Interviewer: The target is a NIPSNAP domain-containing protein from Pseudomonadota, possibly just one domain of it.

Its sequence: MLYEIRTYTFKPLRGADWLALYRSEGLPLQKEFLGELTGFFTTEIGEISQIVHIWAYESLDDRIERRDRMAADSRWQEFGRKVKALDILVSMESRIMRPTEFSPLQ

The starting minibinder, 90 residues long: SDLTPAERLRLGRRKFSDALEVAFREQGVTEEELRRQMEADPDAVFRFYYRFVLARARVDPDAREGLRLLGSEARERDVFLRLVRSFFTL

Here is the predicted structure of the unmutated complex.
């Protein structure tokens, strides 16, 4: 599997607003199109305005196909407009990673 | 043995994206650097990585087949840009 680790940084004290909108309107759509969420973390100590979430794909082509279908969905586009309107997202970063042979996740 | 047109395009995208993955890994690209380059000149970024895929296709039959199945630079460019831009979207 390929794993994508996405790190989102929010304006100070705005992470809860993201999580509320995401839980209700973003996450269900991502599960529908992308499949199982591998992990989702808030930061307890460190960069406390950051979250990390992890998705698994069979390949880069699998990721392209799934994300293309999601991007074309009007419900996802509406979620995107709501996120833009909140104006709380400072940055988004992505890493595409492969497990080592000793990783519990394969 | 005969794939439908849709199946050929899917296989072509898979083989082309596999070759791109190798190119990204070999060049040691970082997400930050890729974002900056894509903001400046997306076509130049495509041409840079595309030349490594073309070079790989000289010795790797899977990469060569990916290019053959997609059949055009325009289609290959579209796959590339969609892939890379998706790193910077929700």
């Amino acid at each position: 599997m390929l794993y994508e680790i996405r790190t989102y940084t929010f304006k100070p004290l705005r992470g809860a607003d993201w999580l509320a909108l995401y839980r209700s309107e973003g996450l269900p759509l991502q599960k529908e199109f992308l499949g199982e969420l591998t992990g989702f973390f808030t930061t307890e100590i460190g960069e406390i305005s950051q979250i990390v979430h992890i998705w698994a794909y069979e390949s880069l082509d699998d990721r392209i196909e799934r994300r293309d279908r999601m991007a074309a969905d009007s419900r996802w586009q509406e979620f995107g407009r709501k996120v833009k309107a909140l104006d709380i997202l400072v940055s988004m970063e992505s890493r595409i990673m492969r497990p080592t042979e000793f990783s519990p996740l394969q | 043995s005969d794939l439908t047109p849709a199946e050929r395009l899917r296989l072509g995208r898979r083989k082309f994206s596999d070759a791109l993955e190798v190119a990204f890994r070999e060049q040691g690209v970082t997400e930050e650097e890729l974002r900056r380059q894509m903001e400046a000149d997306p076509d130049a970024v495509f041409r840079f990585y595309y030349r490594f895929v073309l070079a790989r296709a000289r010795v790797d039959p899977d990469a060569r087949e990916g290019l053959r199945l997609l059949g055009s630079e325009a289609r290959e460019r579209d796959v590339f840009l969609r892939l890379v831009r998706s790193f910077f979207t929700l």

What is the site like?

Designer: It spans a helical face, including target Leu60, Asp61, Ile64 and Asp68, neighbouring strands bearing Arg6, Tyr8, Met92 and Ser94, and Arg98 in a loop. Every structure and binding outcome here is computed, not measured.

Interviewer: Does p.Glu21Arg, in the binder's first helix, leave the target bound more firmly?

Designer: Yes, far more firmly in the prediction, so it is carried forward. Binder Glu21 touches target Leu60 and forms a salt bridge with Arg98. Arginine gives up the bridge but reaches target Leu2 as well as Leu60, while binder Phe87 gains target Ser94. The added packing may explain the gain.

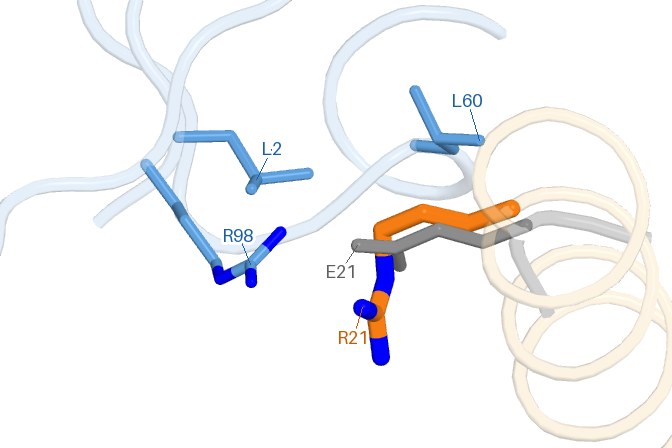
The p.Glu21Arg edit, old side chain gray and new orange, with target Leu2, Leu60 and Arg98 in blue. In every panel, a dashed line is a polar contact in that particular model; the discussion ignores those that don't recur across predictions.

Interviewer: Could p.Asp18Glu + p.Phe87Gln boost binding?

Designer: No, predicted binding falls sharply. Binder Glu18 gains a salt bridge to target Arg98. In helix 5, Gln87 hydrogen-bonds to target Ser94 and keeps Ile96, but loses the ring's contact with Arg63. This pair cannot separate the two effects.

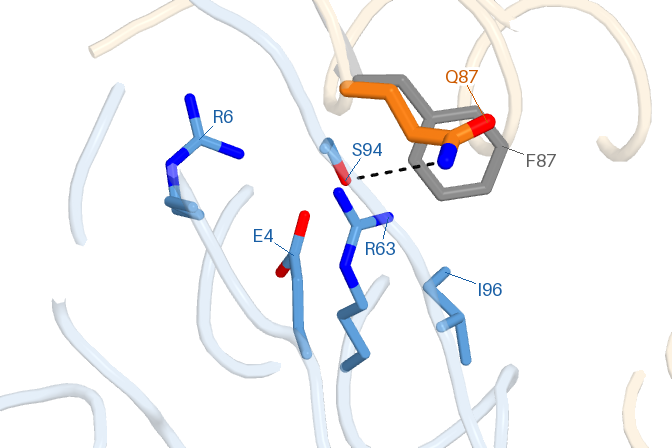
The p.Phe87Gln edit with target Arg63, Ser94 and Ile96.

Interviewer: Tell me plainly whether p.Arg13Glu helps or harms.

Designer: It harms predicted binding greatly. Binder Arg13, in helix 1, forms a salt bridge with target Asp61. Glutamate hardly reaches that residue, and their matching charges probably repel.

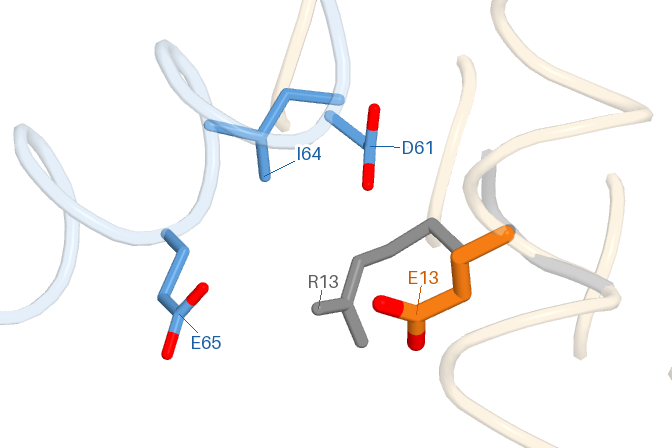
The p.Arg13Glu edit with target Asp61, Ile64 and Glu65.

Interviewer: How does p.Val79Ser alter recognition?

Designer: Predicted recognition worsens greatly. Binder Val79, in helix 5, only grazes target Ile64. The serine mutant cannot be placed reliably on the target, so its contacts offer no explanation.

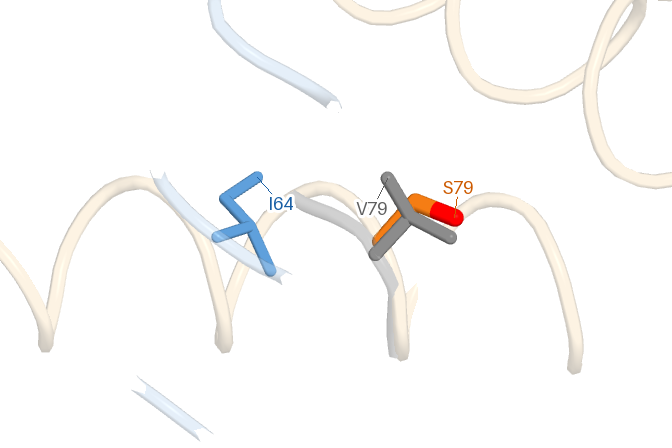
The p.Val79Ser edit with target Ile64.

Interviewer: Would the p.Thr89Gln mutant bind more weakly than the best design so far, or more strongly?

Designer: Probably neither: the predictions are roughly equal, and threonine stays. In the binder's terminal loop, glutamine loses a hydrogen bond to target Arg67 but keeps the backbone bond to Arg6, suggesting that threonine's hydroxyl is dispensable.

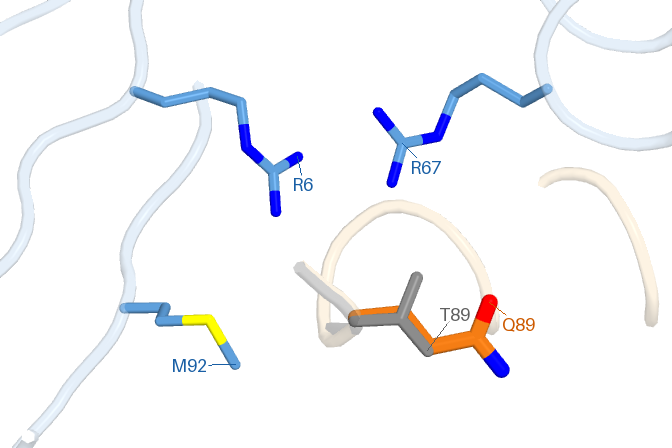
The p.Thr89Gln edit with target Arg6, Arg67 and Met92.

Interviewer: I'm curious whether p.Arg25Glu gives a firmer hold.

Designer: No, the modelled hold is far weaker. Binder Arg25, in helix 1, lies near target Arg98, so reversing its charge looks attractive. Yet glutamate finds no lasting partner, and binder Arg14 and Phe87 lose contact with target Asp61 and Ser94, respectively. The cost may be indirect.

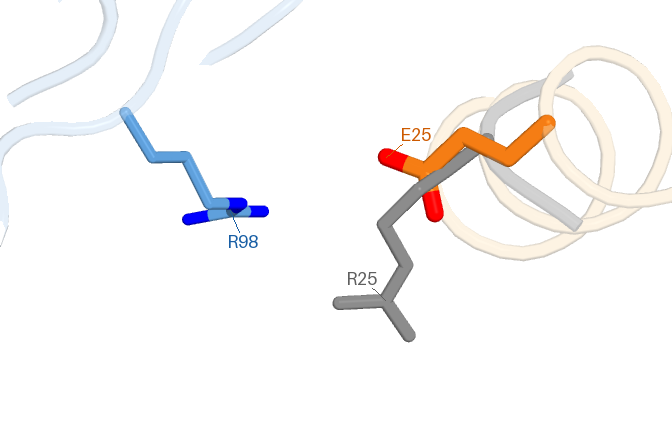
The p.Arg25Glu edit with target Arg98.

Interviewer: Could p.Ser17Leu + p.Arg82Asn strengthen binding?

Designer: No, it is expected to reduce binding. Binder Leu17 settles against target Leu60, Asp61 and Ile64, which serine only brushes. However, binder Asn82 trades a salt bridge with target Asp68 for a hydrogen bond, and binder Arg21 loses target Leu2. Either edit could be responsible.

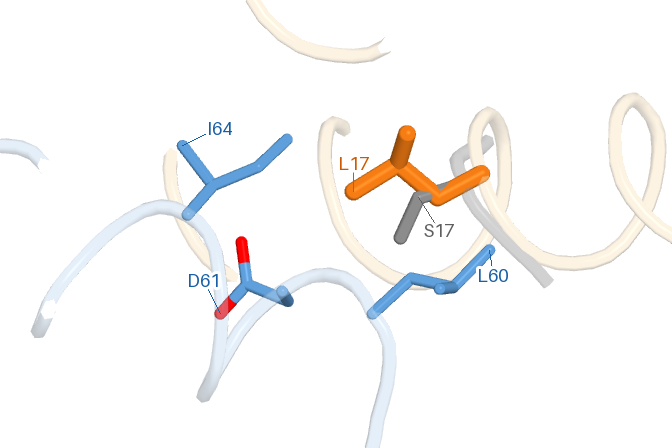
The p.Ser17Leu edit with target Leu60, Asp61 and Ile64.

Interviewer: Does p.Arg14Lys + p.Arg21Ile help or harm?

Designer: It does great harm in the prediction. Binder Lys14 still touches target Asp61, while the shorter Ile21 keeps target Leu60 but loses Leu2. Lost reach may matter, though neither edit is tested alone.

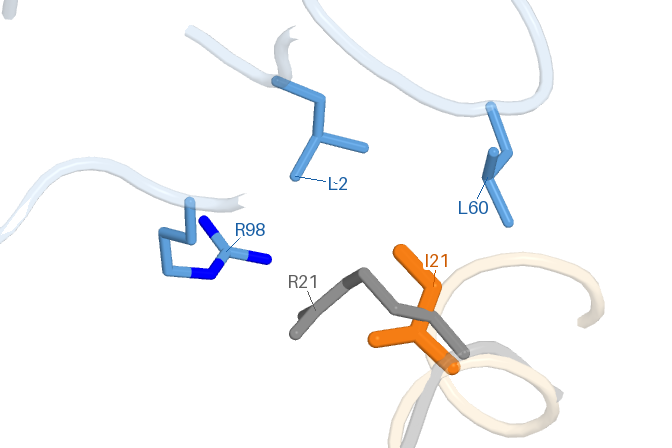
The p.Arg21Ile edit with target Leu2, Leu60 and Arg98.

Interviewer: What does p.Arg35Phe do to recognition?

Designer: Computed recognition becomes far worse. Binder Arg35, in helix 2, hydrogen-bonds to the backbone of target Met92. A phenyl ring cannot donate that bond and finds no stable contact. Binder Arg13 and Arg14 also lose their packing against target Asp61.

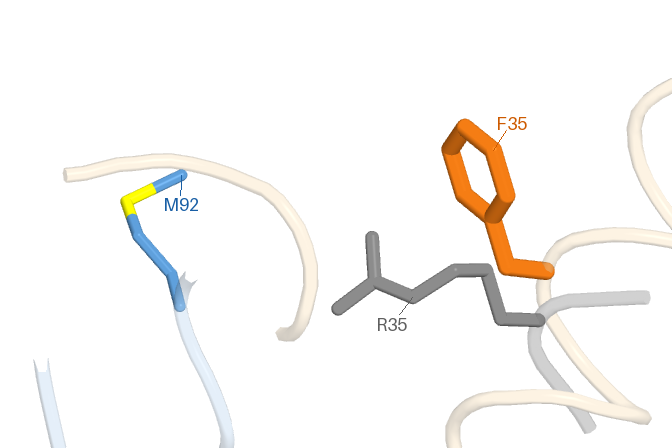
The p.Arg35Phe edit with target Met92.

Interviewer: Would p.Ser17Thr + p.Arg21Glu bind more weakly or more strongly?

Designer: More strongly, by prediction, making this the best design so far. Binder Glu21 regains its bridge to target Arg98 and gives up Leu2, while binder Arg14 gains target Ser59. Thr17, like serine, only skims target Leu60, Asp61 and Ile64. Still, it is now the sole difference from the start, so it earns the credit for the gain over that design, although its own contacts do not say why.

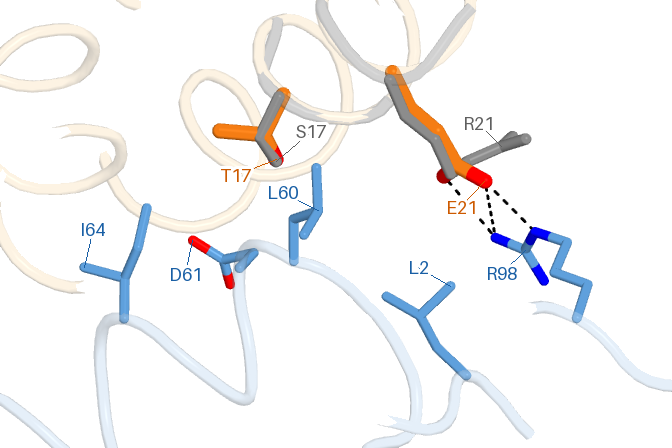
The p.Ser17Thr + p.Arg21Glu edits with target Leu2, Leu60, Asp61, Ile64 and Arg98.

Interviewer: Is the target held more firmly with p.Arg82Val?

Designer: No, less firmly in the model. Binder Arg82, in helix 5, forms a salt bridge with target Asp68. Short, uncharged valine scarcely reaches Asp68 or Ile64, so the lost charge pair is the likely cause.

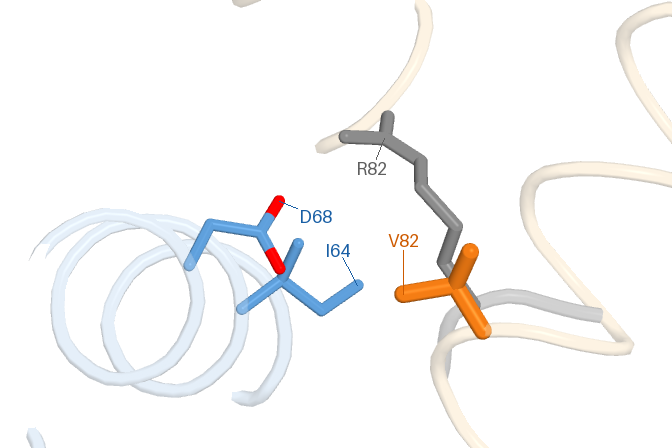
The p.Arg82Val edit with target Ile64 and Asp68.

Interviewer: Could p.Phe87Gln on its own boost binding?

Designer: No, predicted binding drops. Glutamine again hydrogen-bonds to target Ser94 and loses Arg63, while binder Thr89 loses a hydrogen bond to target Arg67. A new polar bond apparently cannot replace a ring lying against target Arg63 and Ile96.

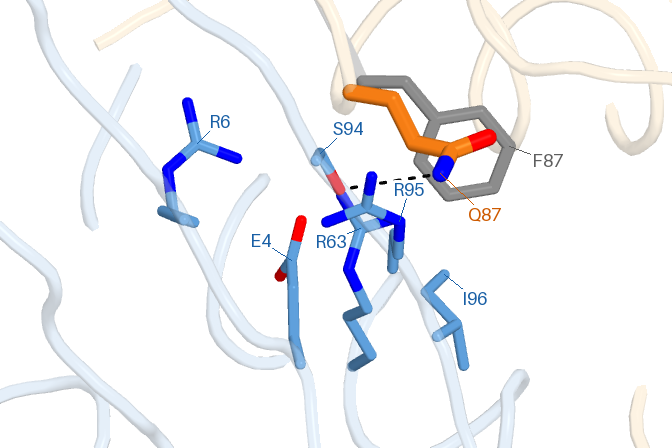
The p.Phe87Gln edit with target Arg63, Ser94 and Ile96.

Interviewer: Plainly, is p.Glu21Asp + p.Ser86Pro helpful or harmful?

Designer: Very harmful to modelled binding. Binder Asp21 keeps target Leu60 and Arg98. Binder Pro86 loses serine's hydrogen bonds to target Arg63, instead touching Arg67 and making a backbone bond to Arg6. Proline has no hydroxyl and can distort helices, making it the likelier culprit, though it is not tested alone.

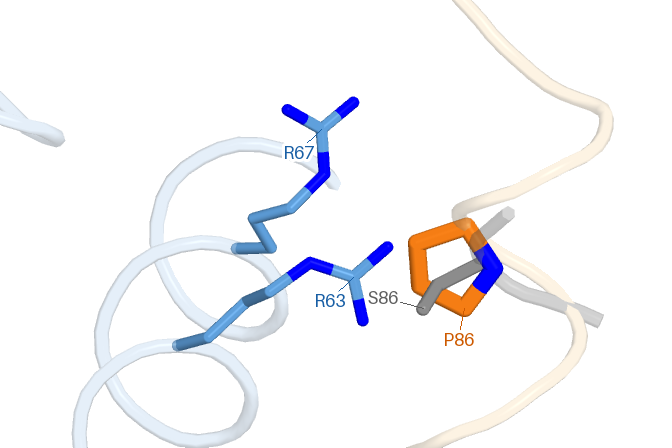
The p.Ser86Pro edit with target Arg63 and Arg67.

Interviewer: How does p.Leu90Phe change recognition?

Designer: It worsens in the prediction. Leu90, the binder's last residue, nestles among target Tyr8, Trp76, Val83 and Met92. Phenylalanine keeps these and adds Phe79 and Gly80, so lost contacts are not the explanation. Perhaps the rigid ring fits this hydrophobic pocket less comfortably.

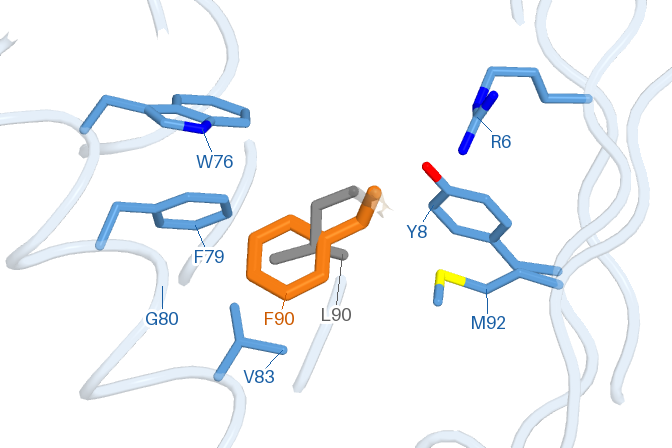
The p.Leu90Phe edit with target Tyr8, Trp76, Phe79, Gly80, Val83 and Met92.

Interviewer: Would the p.Val79Met mutant be a weaker binder or a stronger one?

Designer: Weaker, as computed. Methionine, like valine, only brushes target Ile64, while binder Glu31 comes close to the similarly charged target Glu93. Since serine also fares worse, valine may support the binder's own structure, but the contacts do not settle it.

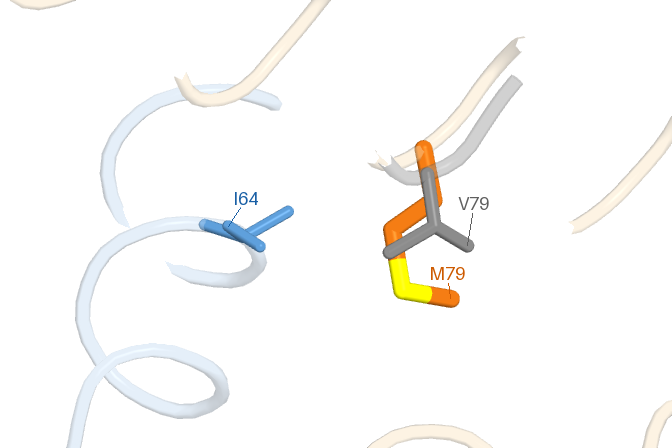
The p.Val79Met edit with target Ile64.

Interviewer: Does p.Leu90Ala leave the target more firmly bound?

Designer: No, far less firmly by prediction. Alanine preserves the backbone hydrogen bond to target Arg67 but loses Tyr8, Trp76, Val83 and Met92. Its methyl group probably leaves the pocket unfilled.

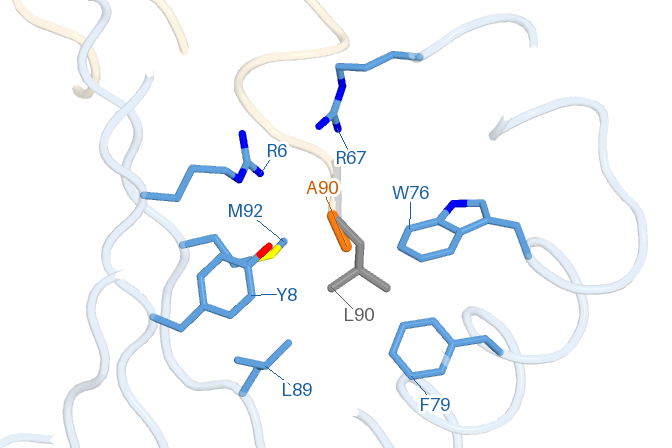
The p.Leu90Ala edit with target Tyr8, Arg67, Trp76 and Met92.

Interviewer: Could p.Glu31Leu boost binding?

Designer: Yes, predicted binding improves, and the edit is kept. Binder Glu31, in helix 2, has only glancing contact with target Met92, Glu93 and Ser94. Leucine rests against Ser94 and removes a negative charge near Glu93, both plausible benefits. Binder Arg10 also gains a salt bridge to target Asp61, and binder Phe87 a backbone hydrogen bond to target Arg6.

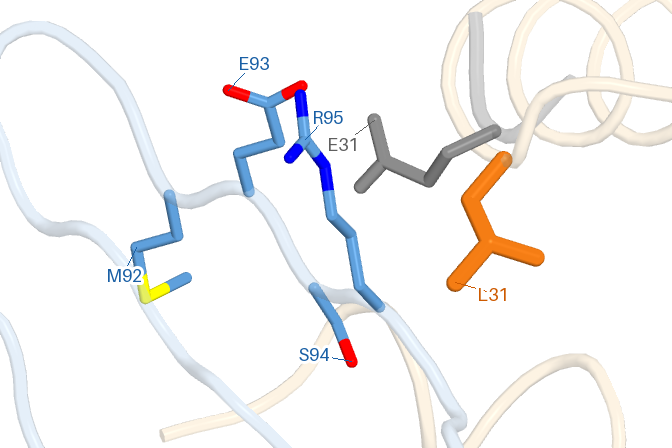
The p.Glu31Leu edit with target Met92, Glu93 and Ser94.

Interviewer: How does p.Arg75Ala affect recognition?

Designer: Predicted recognition is essentially unchanged, so arginine stays. Neither side chain at this position in binder helix 5 makes lasting contact with the target, which probably explains the tolerance.

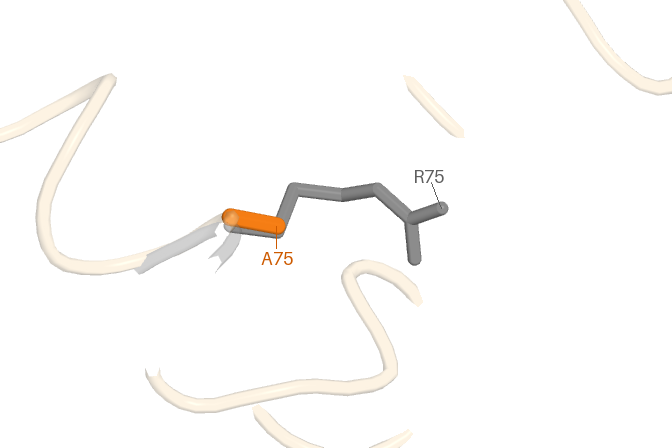
The p.Arg75Ala edit, with no target residue near enough to draw.

Interviewer: Which design ranks highest overall?

Designer: The one carrying p.Ser17Thr + p.Glu31Leu. It is predicted to bind far better than the start, with a confidently modelled interface.

Its sequence: SDLTPAERLRLGRRKFTDALEVAFREQGVTLEELRRQMEADPDAVFRFYYRFVLARARVDPDAREGLRLLGSEARERDVFLRLVRSFFTL

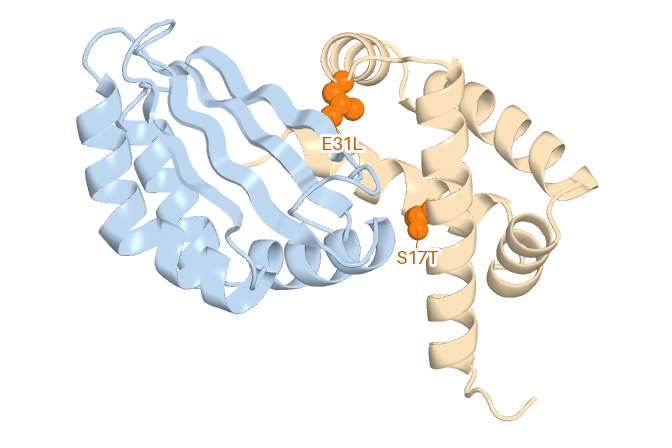
The final complex, target pale blue and binder pale orange, with the side chains of p.Ser17Thr + p.Glu31Leu as orange spheres.

Interviewer: What does this target want from a binder?

Designer: The predictions favor arginines facing its acidic helix: binder Arg13 against target Asp61 and binder Arg82 against target Asp68, with binder Arg10 and Arg14 also meeting Asp61. They favor nonpolar side chains of suitable size: binder Leu90 in the pocket by target Trp76, Phe87 against target Arg63 and Ile96, and Leu31 by target Ser94.

Binder Arg35 and Ser86 supply hydrogen bonds to target Met92 and Arg63, respectively. Binder Thr17, Arg25 and Val79 are preferred for less clear reasons. At binder position 21, arginine beats glutamate alongside Ser17, but is untested alongside Thr17.

The predictions argue against reversing the charge at binder positions 13 or 25, removing it at 35 or 82, putting glutamine at 87, shrinking or enlarging Leu90 and, more tentatively, placing proline at 86.